# A helical minibinder against the 3-isopropylmalate dehydratase small subunit

An arginine ringed by acidic and aromatic binder side chains marks this site on the small subunit of Herbaspirillum 3-isopropylmalate dehydratase. Beside it runs a helical surface rich in leucine and isoleucine. The binder has 92 residues and meets both regions with two helices. Every structure and binding verdict here comes from computation, and none from experiment.

Target sequence: MTPFVQLTSHLVPIERENVDTDAILPKQYMAMITRQGYGAYLFDSWRYREAGAPGQDNSHRTPYPDFPLNMPVYEGAQILLGGRNFGCGSSREHAVWAIQQHGIRALIASSFADIFYGNCIRNGVLPISLPAETVAALFDLVRQHGRVETTIDLKAQQVRVANQHAEIACSFEIEARHKSSLLLGLDEIGRILAENRTALEKLEARRFVEESWLK

Starting binder: DEEILKLLREMEKLYEKVQYYDKKEDKLKIKIKKVKDKKEEGDEDEEEYEEKEKELKKERKSYLKKWKKTFKKLKFVLKELQKEIKKAKKKQ

The two are predicted to dock like this:
Amino acid sequence: MTPFVQLTSHLVPIERENVDTDAILPKQYMAMITRQGYGAYLFDSWRYREAGAPGQDNSHRTPYPDFPLNMPVYEGAQILLGGRNFGCGSSREHAVWAIQQHGIRALIASSFADIFYGNCIRNGVLPISLPAETVAALFDLVRQHGRVETTIDLKAQQVRVANQHAEIACSFEIEARHKSSLLLGLDEIGRILAENRTALEKLEARRFVEESWLK
Amino acid sequence: DEEILKLLREMEKLYEKVQYYDKKEDKLKIKIKKVKDKKEEGDEDEEEYEEKEKELKKERKSYLKKWKKTFKKLKFVLKELQKEIKKAKKKQ
């Protein structure tokens, strides 16, 4: 995954306020012992009629056809549009893992819970706060037209929609350290380190056995 | 190869420190916000909260300095790692 510089994608709308970390990733999935595979359970309790469990094959579950993640028009969206106080509730980093692993690279909302905001940055997900009226306008566009191509430029700190239906351009604030972390790709550095740690441990174990054999 | 291994280990140390300082900054930012809210309530403890806010801001600045220094080193080590990977590919 490349560092966050510029992103062009349509929006997937979660038009609710106070979306908490339990909604984003239900508590039963926190028992998973791996860091991977959380993307399949993003908004799990809102997506499917039947309750889910870790490792469950979701192909046997009945999706709610009106929930945005189940709608073809929003498939492949890398930008999630949400309401105020997004990511409230308990400080659950696994919720951000679910967002990231589902393919979401940026969140647009009028506000975010403070701890959730920091967890997004550390996991390579850009949280963008925009004025409530701008977020409402974006929801209206998505409701009216379905796919709304949106461009986020991190260096310029700008969000832009320019099409035959609307032209929206606005700036967003981000602290310098957070911006630098996303531009460098700290999340990707972390993944590279984890992958190489396992390989280095296996290589060192192999060399230790070979050297001991010669003794 | 051995030089790549050294750089990966150094990068890991720096990465962990950057993450540690980043989390400390976030926690202090939240604490400062809470203290500012209580100070604006204008009760009899206003002077106490003013001093606490000042102490928290000083601590936050200290972690920001550590973060900046460590982040700069991490960028340098990452560049050196990329150079060594290119060297290894050319020797193939």
């Amino acid at each position: 995954m490349t560092p966050f510089v510029q992103l062009t994608s349509h929006l997937v709308p979660i038009e609710r306020e106070n979306v908490d970390t339990d909604a984003i990733l239900p508590k039963q999935y926190m028992a998973m012992i791996t860091r991977q595979g959380y993307g399949a359970y993003l908004f799990d309790s809102w997506r499917y009629r039947e309750a889910g469990a870790p490792g469950q094959d979701n192909s046997h579950r009945t999706p709610y056809p009106d929930f945005p993640l189940n709608m073809p028009v929003y498939e492949g969206a890398q930008i999630l549009l949400g309401g105020r106080n997004f990511g409230c509730g308990s400080s659950r980093e696994h919720a951000v893992w679910a967002i990231q692993q589902h393919g979401i690279r940026a969140l647009i909302a009028s506000s975010f819970a403070d701890i959730f905001y920091g967890n997004c940055i550390r996991n390579g997900v850009l949280p963008i706060s925009l004025p409530a009226e701008t977020v409402a306008a974006l929801f209206d566009l998505v409701r009216q037209h379905g796919r709304v191509e949106t461009t986020i430029d991190l260096k310029a700190q700008q969000v832009r929609v320019a099409n035959q239906h609307a032209e929206i351009a606005c700036s967003f604030e981000i602290e310098a350290r957070h911006k630098s972390s996303l531009l460098l790709g700290l999340d990707e550095i972390g993944r590279i380190l984890a992958e190489n740690r396992t390989a280095l441990e296996k290589l060192e174990a192999r060399r230790f056995v070979e050297e001991s054999w010669l003794k | 190869d051995e030089e790549i291994l050294k750089l990966l280990r150094e990068m890991e140390k720096l990465y962990e420190k950057v993450q540690y300082y980043d989390k400390k900054e976030d926690k202090l930012k939240i604490k400062i916000k809470k203290v500012k809210d209580k100070k604006e309530e204008g009760d009899e403890d206003e002077e106490e909260y003013e001093e606490k806010e000042k102490e928290l801001k000083k601590e936050r600045k200290s972690y920001l300095k550590k973060w900046k220094k460590t982040f700069k080193k991490l960028k340098f080590v990452l560049k050196e790692l990329q150079k060594e990977i290119k060297k290894a590919k050319k020797k193939q």

The arginine is target R177. At the outset, binder D22 and D26 pair with both it and target R122, while binder E25 and W67 lie against it. Binder M11, Y15, F71 and L78 cover the hydrophobic stretch from target L184 to L193. A script chooses the swaps, and each mutant is built from and compared with the incumbent, the best design up to that point.

## The hydrophobic stretch and its edge

The mutant combining L8R and E12Y, both in the first helix, is far less likely to bind, by the model. In the incumbent, binder L8 rests against target N196, and binder E12 lies over L193 while pairing with R197. An arginine at position 8 could bring unwelcome charge near R197 just as its acidic partner disappears, but the mutant cannot be placed reliably enough to tell. Both swaps are dropped.

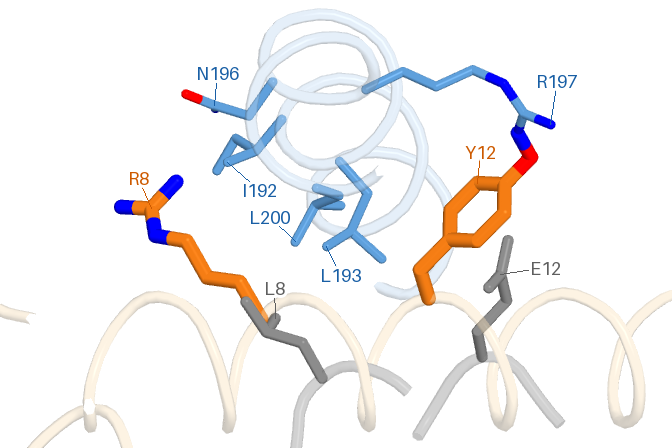
L8R and E12Y near target L193, N196 and R197, with old side chains in gray, new ones in orange and target residues in blue. Each close-up shows one of several predicted models, with close polar atoms joined by dashes; the text goes by what most predictions agree on, which may be fewer bonds.

L5A with F71W gives a poorer predicted binder, and neither is kept. Binder position 5 only grazes target L200 with either side chain. On the second helix, W71 keeps the phenylalanine's contacts with target S180, S181 and L184 and reaches L186, but binder M11 loses I189 and L193, and binder K75 loses L184. The larger ring may be pushing neighboring side chains off the surface.

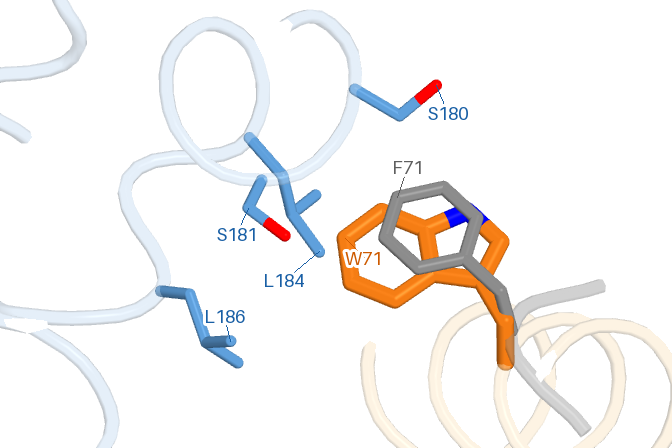
F71W beside target S180, S181, L184 and L186.

Pairing L5V with K75D leaves the model's odds of binding about where they were. Binder V5 settles against target L200, whereas the short, charged D75 nearly lets go of L184, which the lysine's hydrocarbon stem had covered. Binder M11 also slips off I189, and E12 off L193. Gains and losses may cancel, and the incumbent stays.

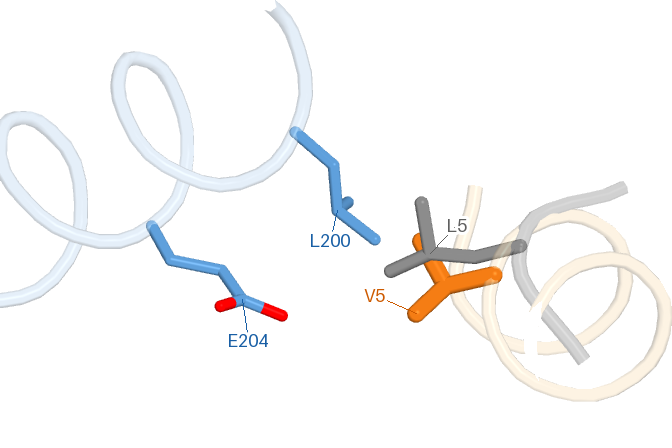
L5V near target L200 and E204.

## Around the arginine pair

R60K, in the second helix, makes a better predicted binder. Binder R60 forms a salt bridge with target E175 but also sits near the positive R177, while K60 holds no lasting contact with the target. Relief of that repulsion may be worth more than the bridge, especially as binder K29 already pairs with E175. Farther off, binder L5 gains L203 and M11 loses I189. This mutant becomes the incumbent.

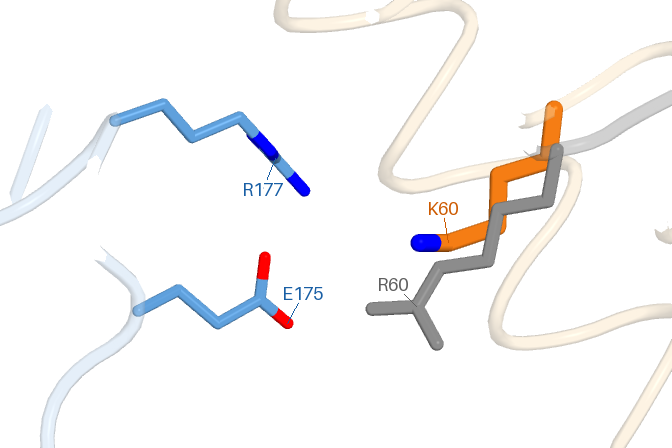
R60K with target E175 and R177.

With E46R, the design is about as likely to bind as before, by the model. This second-helix position lies away from the target with either side chain, which probably explains why reversing its charge matters so little. The swap is not retained.

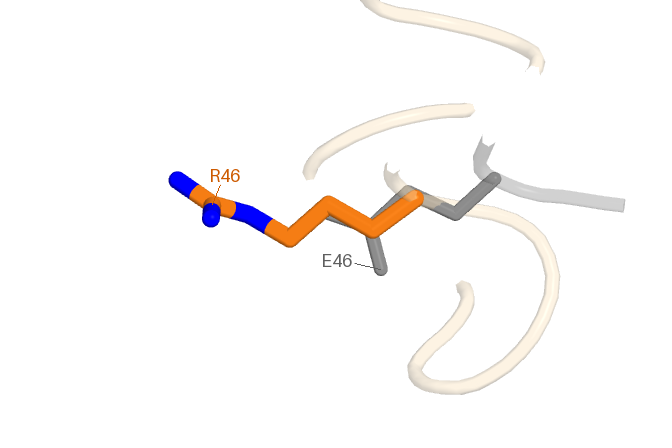
E46R, with no target residue near enough to be drawn.

The D26S mutant is less likely to bind, by the model. Binder D26, in the first helix, forms salt bridges with target R122 and R177, and the shorter, neutral serine only brushes them. Since this is the sole swap, it suggests that a negative charge here helps hold the binder against the arginines. D26 stays.

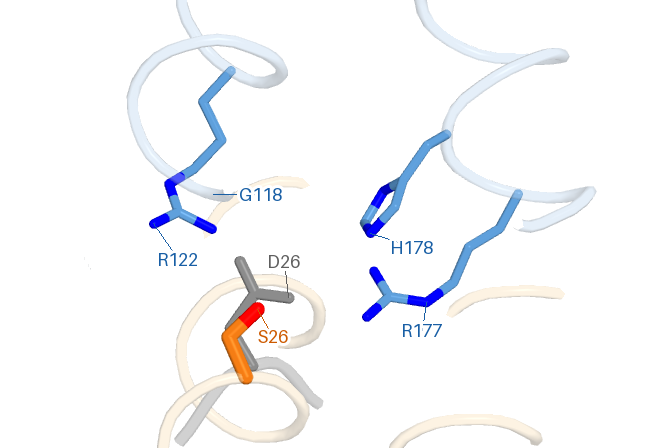
D26S among target G118, R122, R177 and H178.

## Along both binder helices

Together, E2D, E12A, Q19S and F71Y yield a much poorer predicted binder. In the incumbent, binder E2 and E12 pair with target R207 and R197, Q19 skims R122 and L186, and F71 sits against S180, S181 and L184. The swaps shorten the first three side chains and add a hydroxyl to the ring. No dependable complex emerges, so the cause cannot be assigned, and all are discarded.

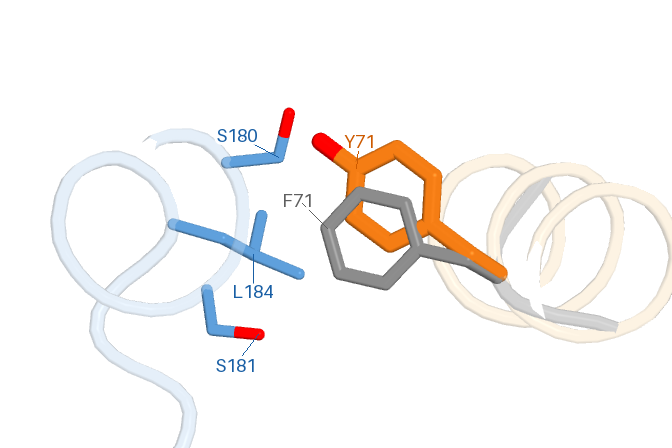
F71Y near target S180, S181 and L184, with the mutant laid onto the earlier design's pose.

K33S plus L78Y is more likely to bind, by the model. Binder S33 gives up the lysine's salt bridge with target D114. On the second helix, L78 had scarcely reached L184 and I189, whereas Y78 lies against both and extends to I192. Binder M11, Y15 and L74 also close onto I189, though L5 leaves L203. Fuller burial of this hydrophobic patch is a plausible explanation, but neither swap is tested alone. Both pass into the new incumbent.

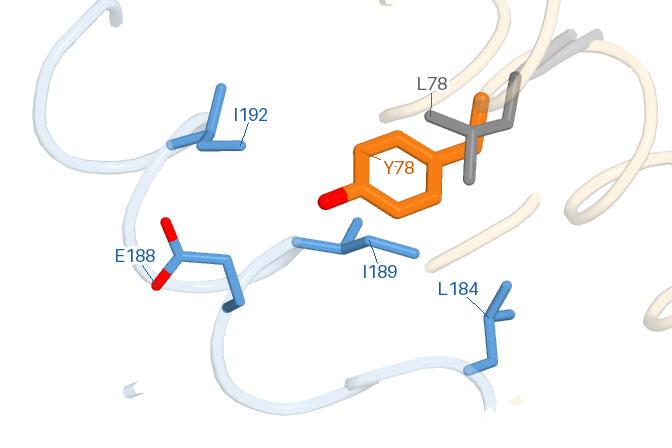
L78Y with target L184, E188, I189 and I192.

A mutant carrying L5R, E12Y, V18L and L74T is a poorer predicted binder and is set aside. Binder R5 remains marginal, Y12 trades its hold on target L193 and its salt bridge for simple contact with R197, and L18 gains a firmer contact with L186. The small, polar T74 no longer reaches I189, and binder M11 and Y15 lose that residue too. Uncovering I189 may outweigh the gains, which include binder L64 meeting R177.

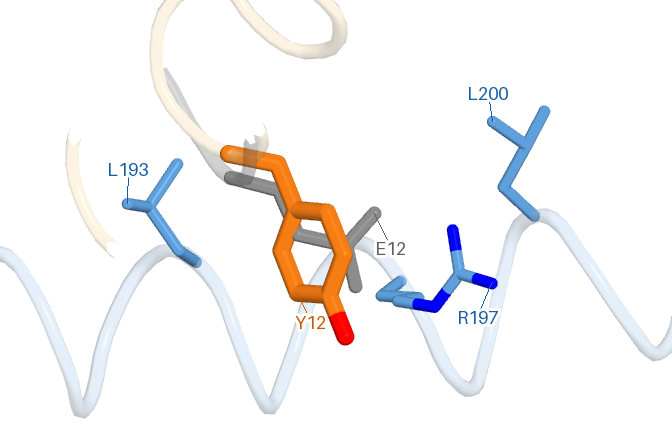
E12Y beside target L193, R197 and L200.

## The first helix and its charged neighbors

R9H and Q19N make little difference to predicted binding. Binder H9 exchanges the arginine's salt bridge with target E204 for contact with L203, and N19 stays as loosely associated with R122 and L186 as the glutamine was. The bridge at this end of the site appears replaceable. The incumbent is unchanged.

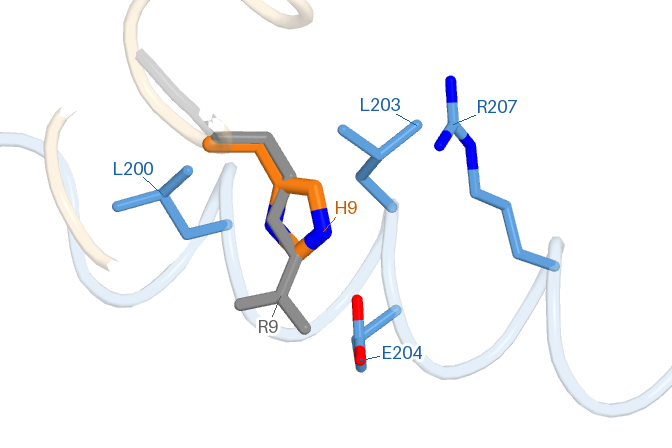
R9H near target L200, L203, E204 and R207.

E25Q is neither a better nor a poorer predicted binder. Binder E25 lies along target R177 and forms a salt bridge with it, but is also near the negative E175. Glutamine keeps the reach, hydrogen-bonds to R177 and avoids that repulsion, while binder K60 moves near R177. A formal charge seems unnecessary at position 25, though the swap is not adopted.

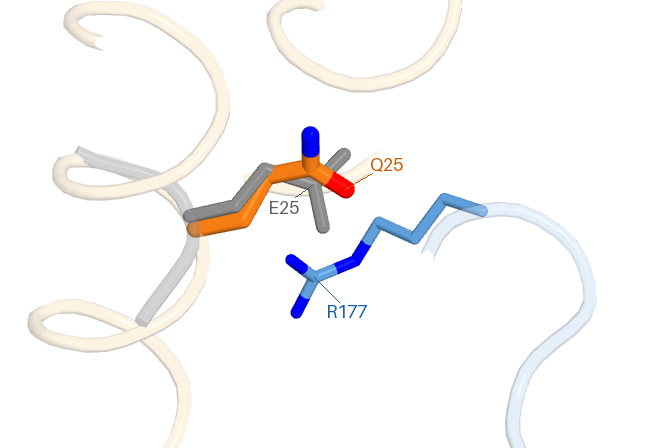
E25Q beside target R177.

The combination R9M, V18K, K23Y and I30L comes out roughly level with the incumbent in modelled binding. Binder M9 trades the E204 bridge for target L200 and L203, and K18 hydrogen-bonds to S181 while leaning on L186. Y23 withdraws from R122, removing both contact and repulsion, and L30 leaves D114 and I115. Binder D22 and D26 lose their bridges to R122, and E25 its bridge to R177. New hydrophobic contacts may offset these losses, and no swap is kept.

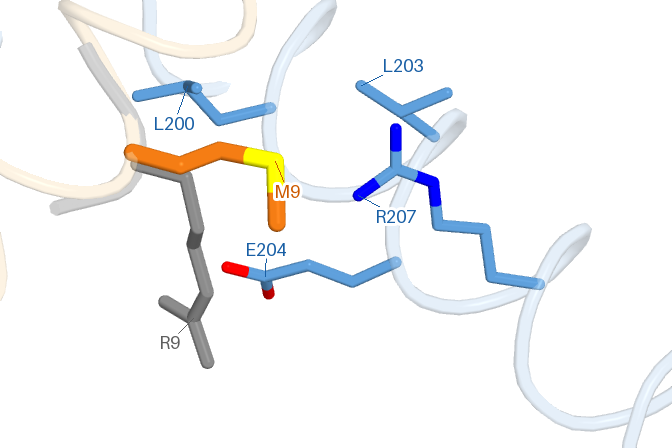
R9M among target L200, L203, E204 and R207.

E25D alone makes the design far less likely to bind, by the model. Binder D25 retains the salt bridge and contact with target R177, as well as the proximity to E175, so the local contacts do not explain the drop. On the second helix, binder L74 loses I189 and Y78 loses I192, while F71 gains L186. Aspartate's shorter reach to the same arginine may shift the whole binder. E25 remains.

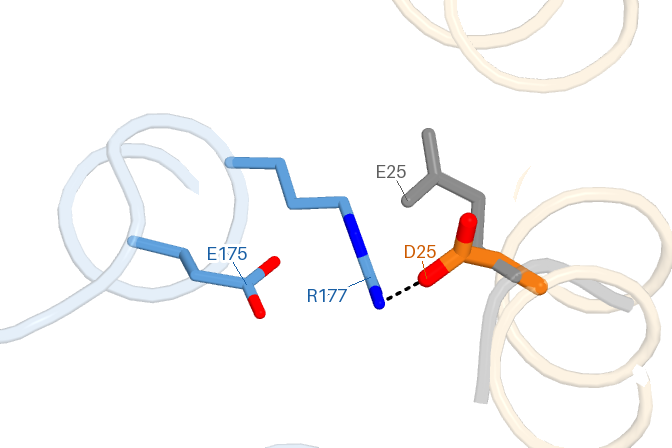
E25D with target E175 and R177.

When D22T, K23Y, E25A and K75A are combined, the predicted chance of binding hardly moves. Binder T22 and A25 give up their salt bridges and only skim target R177, Y23 leaves R122, and binder I30 loses D114. A75 still meets L184. Shedding the repulsions at positions 23 and 25 may compensate for the bridges, and D26 is still available to the arginines. The incumbent stands.

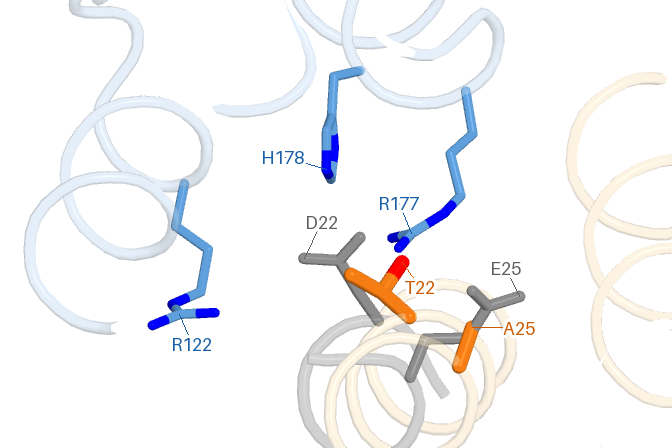
D22T and E25A near target R122, R177 and H178.

## Spanning the hydrophobic and charged regions

M11L, E12R, K23E and E25A produce a far poorer predicted binder, and none is carried forward. In the incumbent, binder M11 covers target I189 and L193, E12 pairs with R197, and K23 and E25 lie against R122 and R177, respectively. The set branches the side chain at 11, reverses the charges at 12 and 23, and trims 25. The mutant's position on the target is too uncertain to show which change matters.

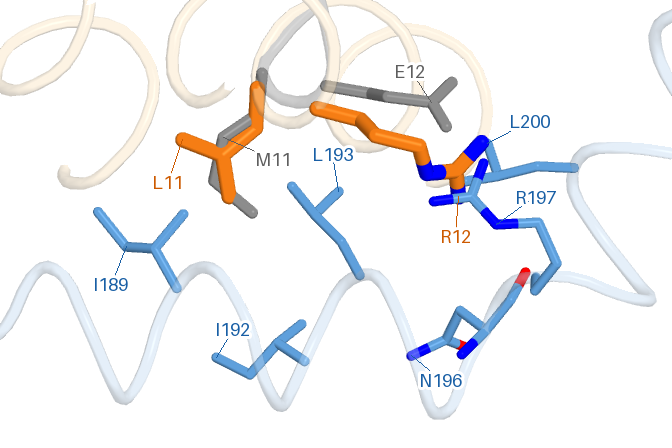
M11L and E12R near target I189, I192, L193 and R197, with the mutant laid onto the earlier design's pose.

The mutant with E12R, Q19M, I30V and K75A is a better predicted binder. Binder R12 loses the bridge to target R197 but still lies over L193. M19 fits against R122 and L186, which glutamine only skimmed, and binder D22 draws closer to R122. V30 preserves contact with D114 and I115, as A75 does with L184. Methionine's flexible, nonpolar chain suits the space between an arginine stem and a leucine, although its contribution is not isolated. All four swaps enter the incumbent.

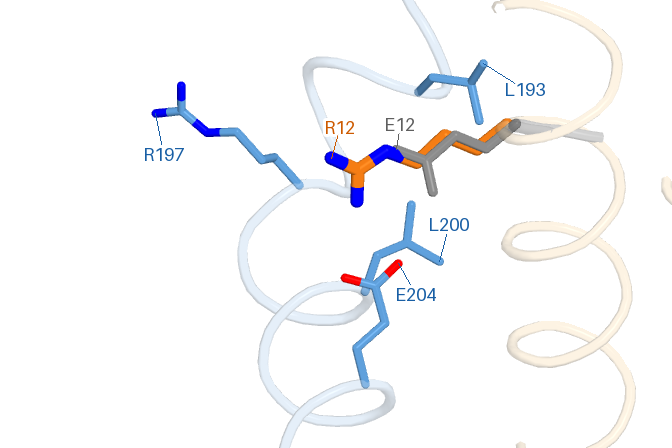
E12R near target L193, R197, L200 and E204.

With M19G, K29M, W67Y and F71V, binding becomes far less likely, by the model. Binder G19 leaves target R122 and L186, and M29 forfeits the salt bridge with E175. Y67 stays against R177 and hydrogen-bonds to its backbone, but V71 keeps only L184, losing S180 and S181. Binder D22 also parts from R122, and M11 from L193. The smaller side chains probably leave the center of the interface underfilled, and the set is rejected.

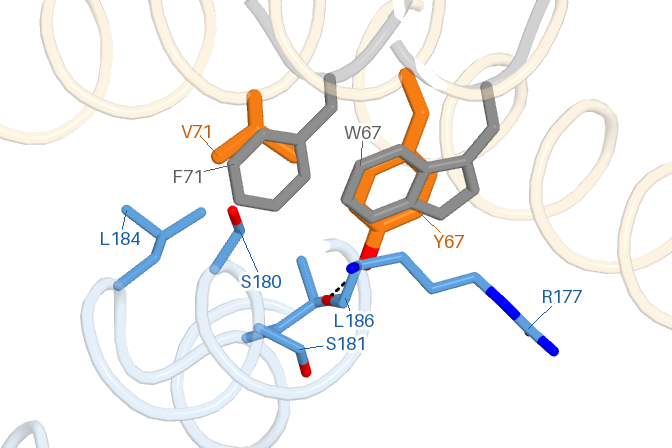
W67Y and F71V with target R177, S180, S181, L184 and L186.

R12E combined with W67K is a much poorer predicted binder. Binder E12 keeps target L193 and restores the bridge to R197, and E2, L5 and L8 gain contacts nearby. K67 still lies along R177, but sets a positive charge where an aromatic ring could interact favorably with the arginine. Because earlier incumbents tolerate E12, suspicion falls mainly on W67K, though it is not tested alone. Neither swap is kept.

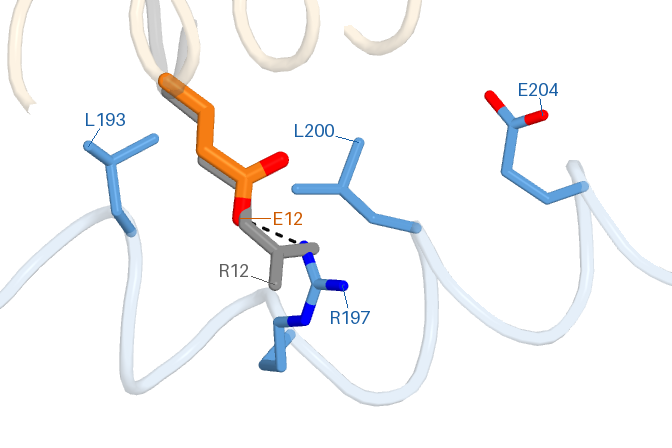
R12E near target L193, R197, L200 and E204.

## What the target favors

The best design carries E12R, Q19M, I30V, K33S, R60K, K75A and L78Y. It is a far better predicted binder than the starting design, and its interface is modelled with confidence.

Final binder: DEEILKLLREMRKLYEKVMYYDKKEDKLKVKISKVKDKKEEGDEDEEEYEEKEKELKKEKKSYLKKWKKTFKKLAFVYKELQKEIKKAKKKQ

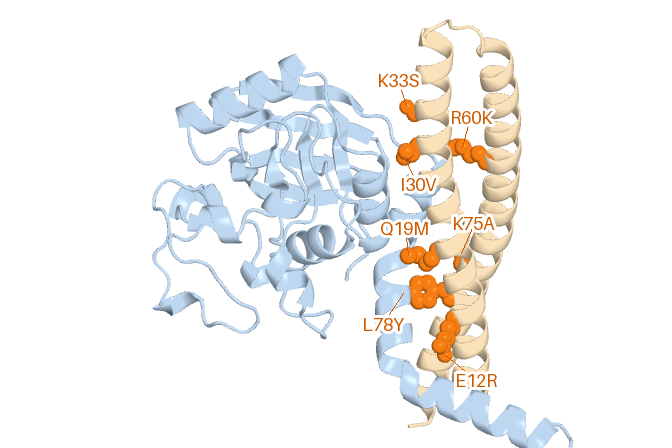
The whole final complex, with the target in pale blue, the binder in pale orange and side chains that differ from the start as orange spheres.

The predictions favor broad hydrophobic coverage of target L184, L186, I189, I192 and L193, supplied by binder M11, Y15, M19, F71, L74 and Y78. Methionine at 19 and tyrosine at 78 both arrive in improved mutants, alongside other swaps. Position 71 appears suited to phenylalanine, since mutants with tryptophan, tyrosine or valine there all fare worse, though each carries additional changes.

At target R122 and R177, the predictions favor an acid at binder position 26 and an aromatic ring at 67, supported by D22 and by K29 pairing with target E175. Position 25 accepts glutamate or glutamine, and alanine in one combination. The salt bridges from binder positions 9, 12, 33 and 60 appear dispensable, and a small side chain suffices at 75. The model argues against aspartate at 25, serine at 26, smaller side chains that uncover the hydrophobic stretch, and positive charge placed close to target R177.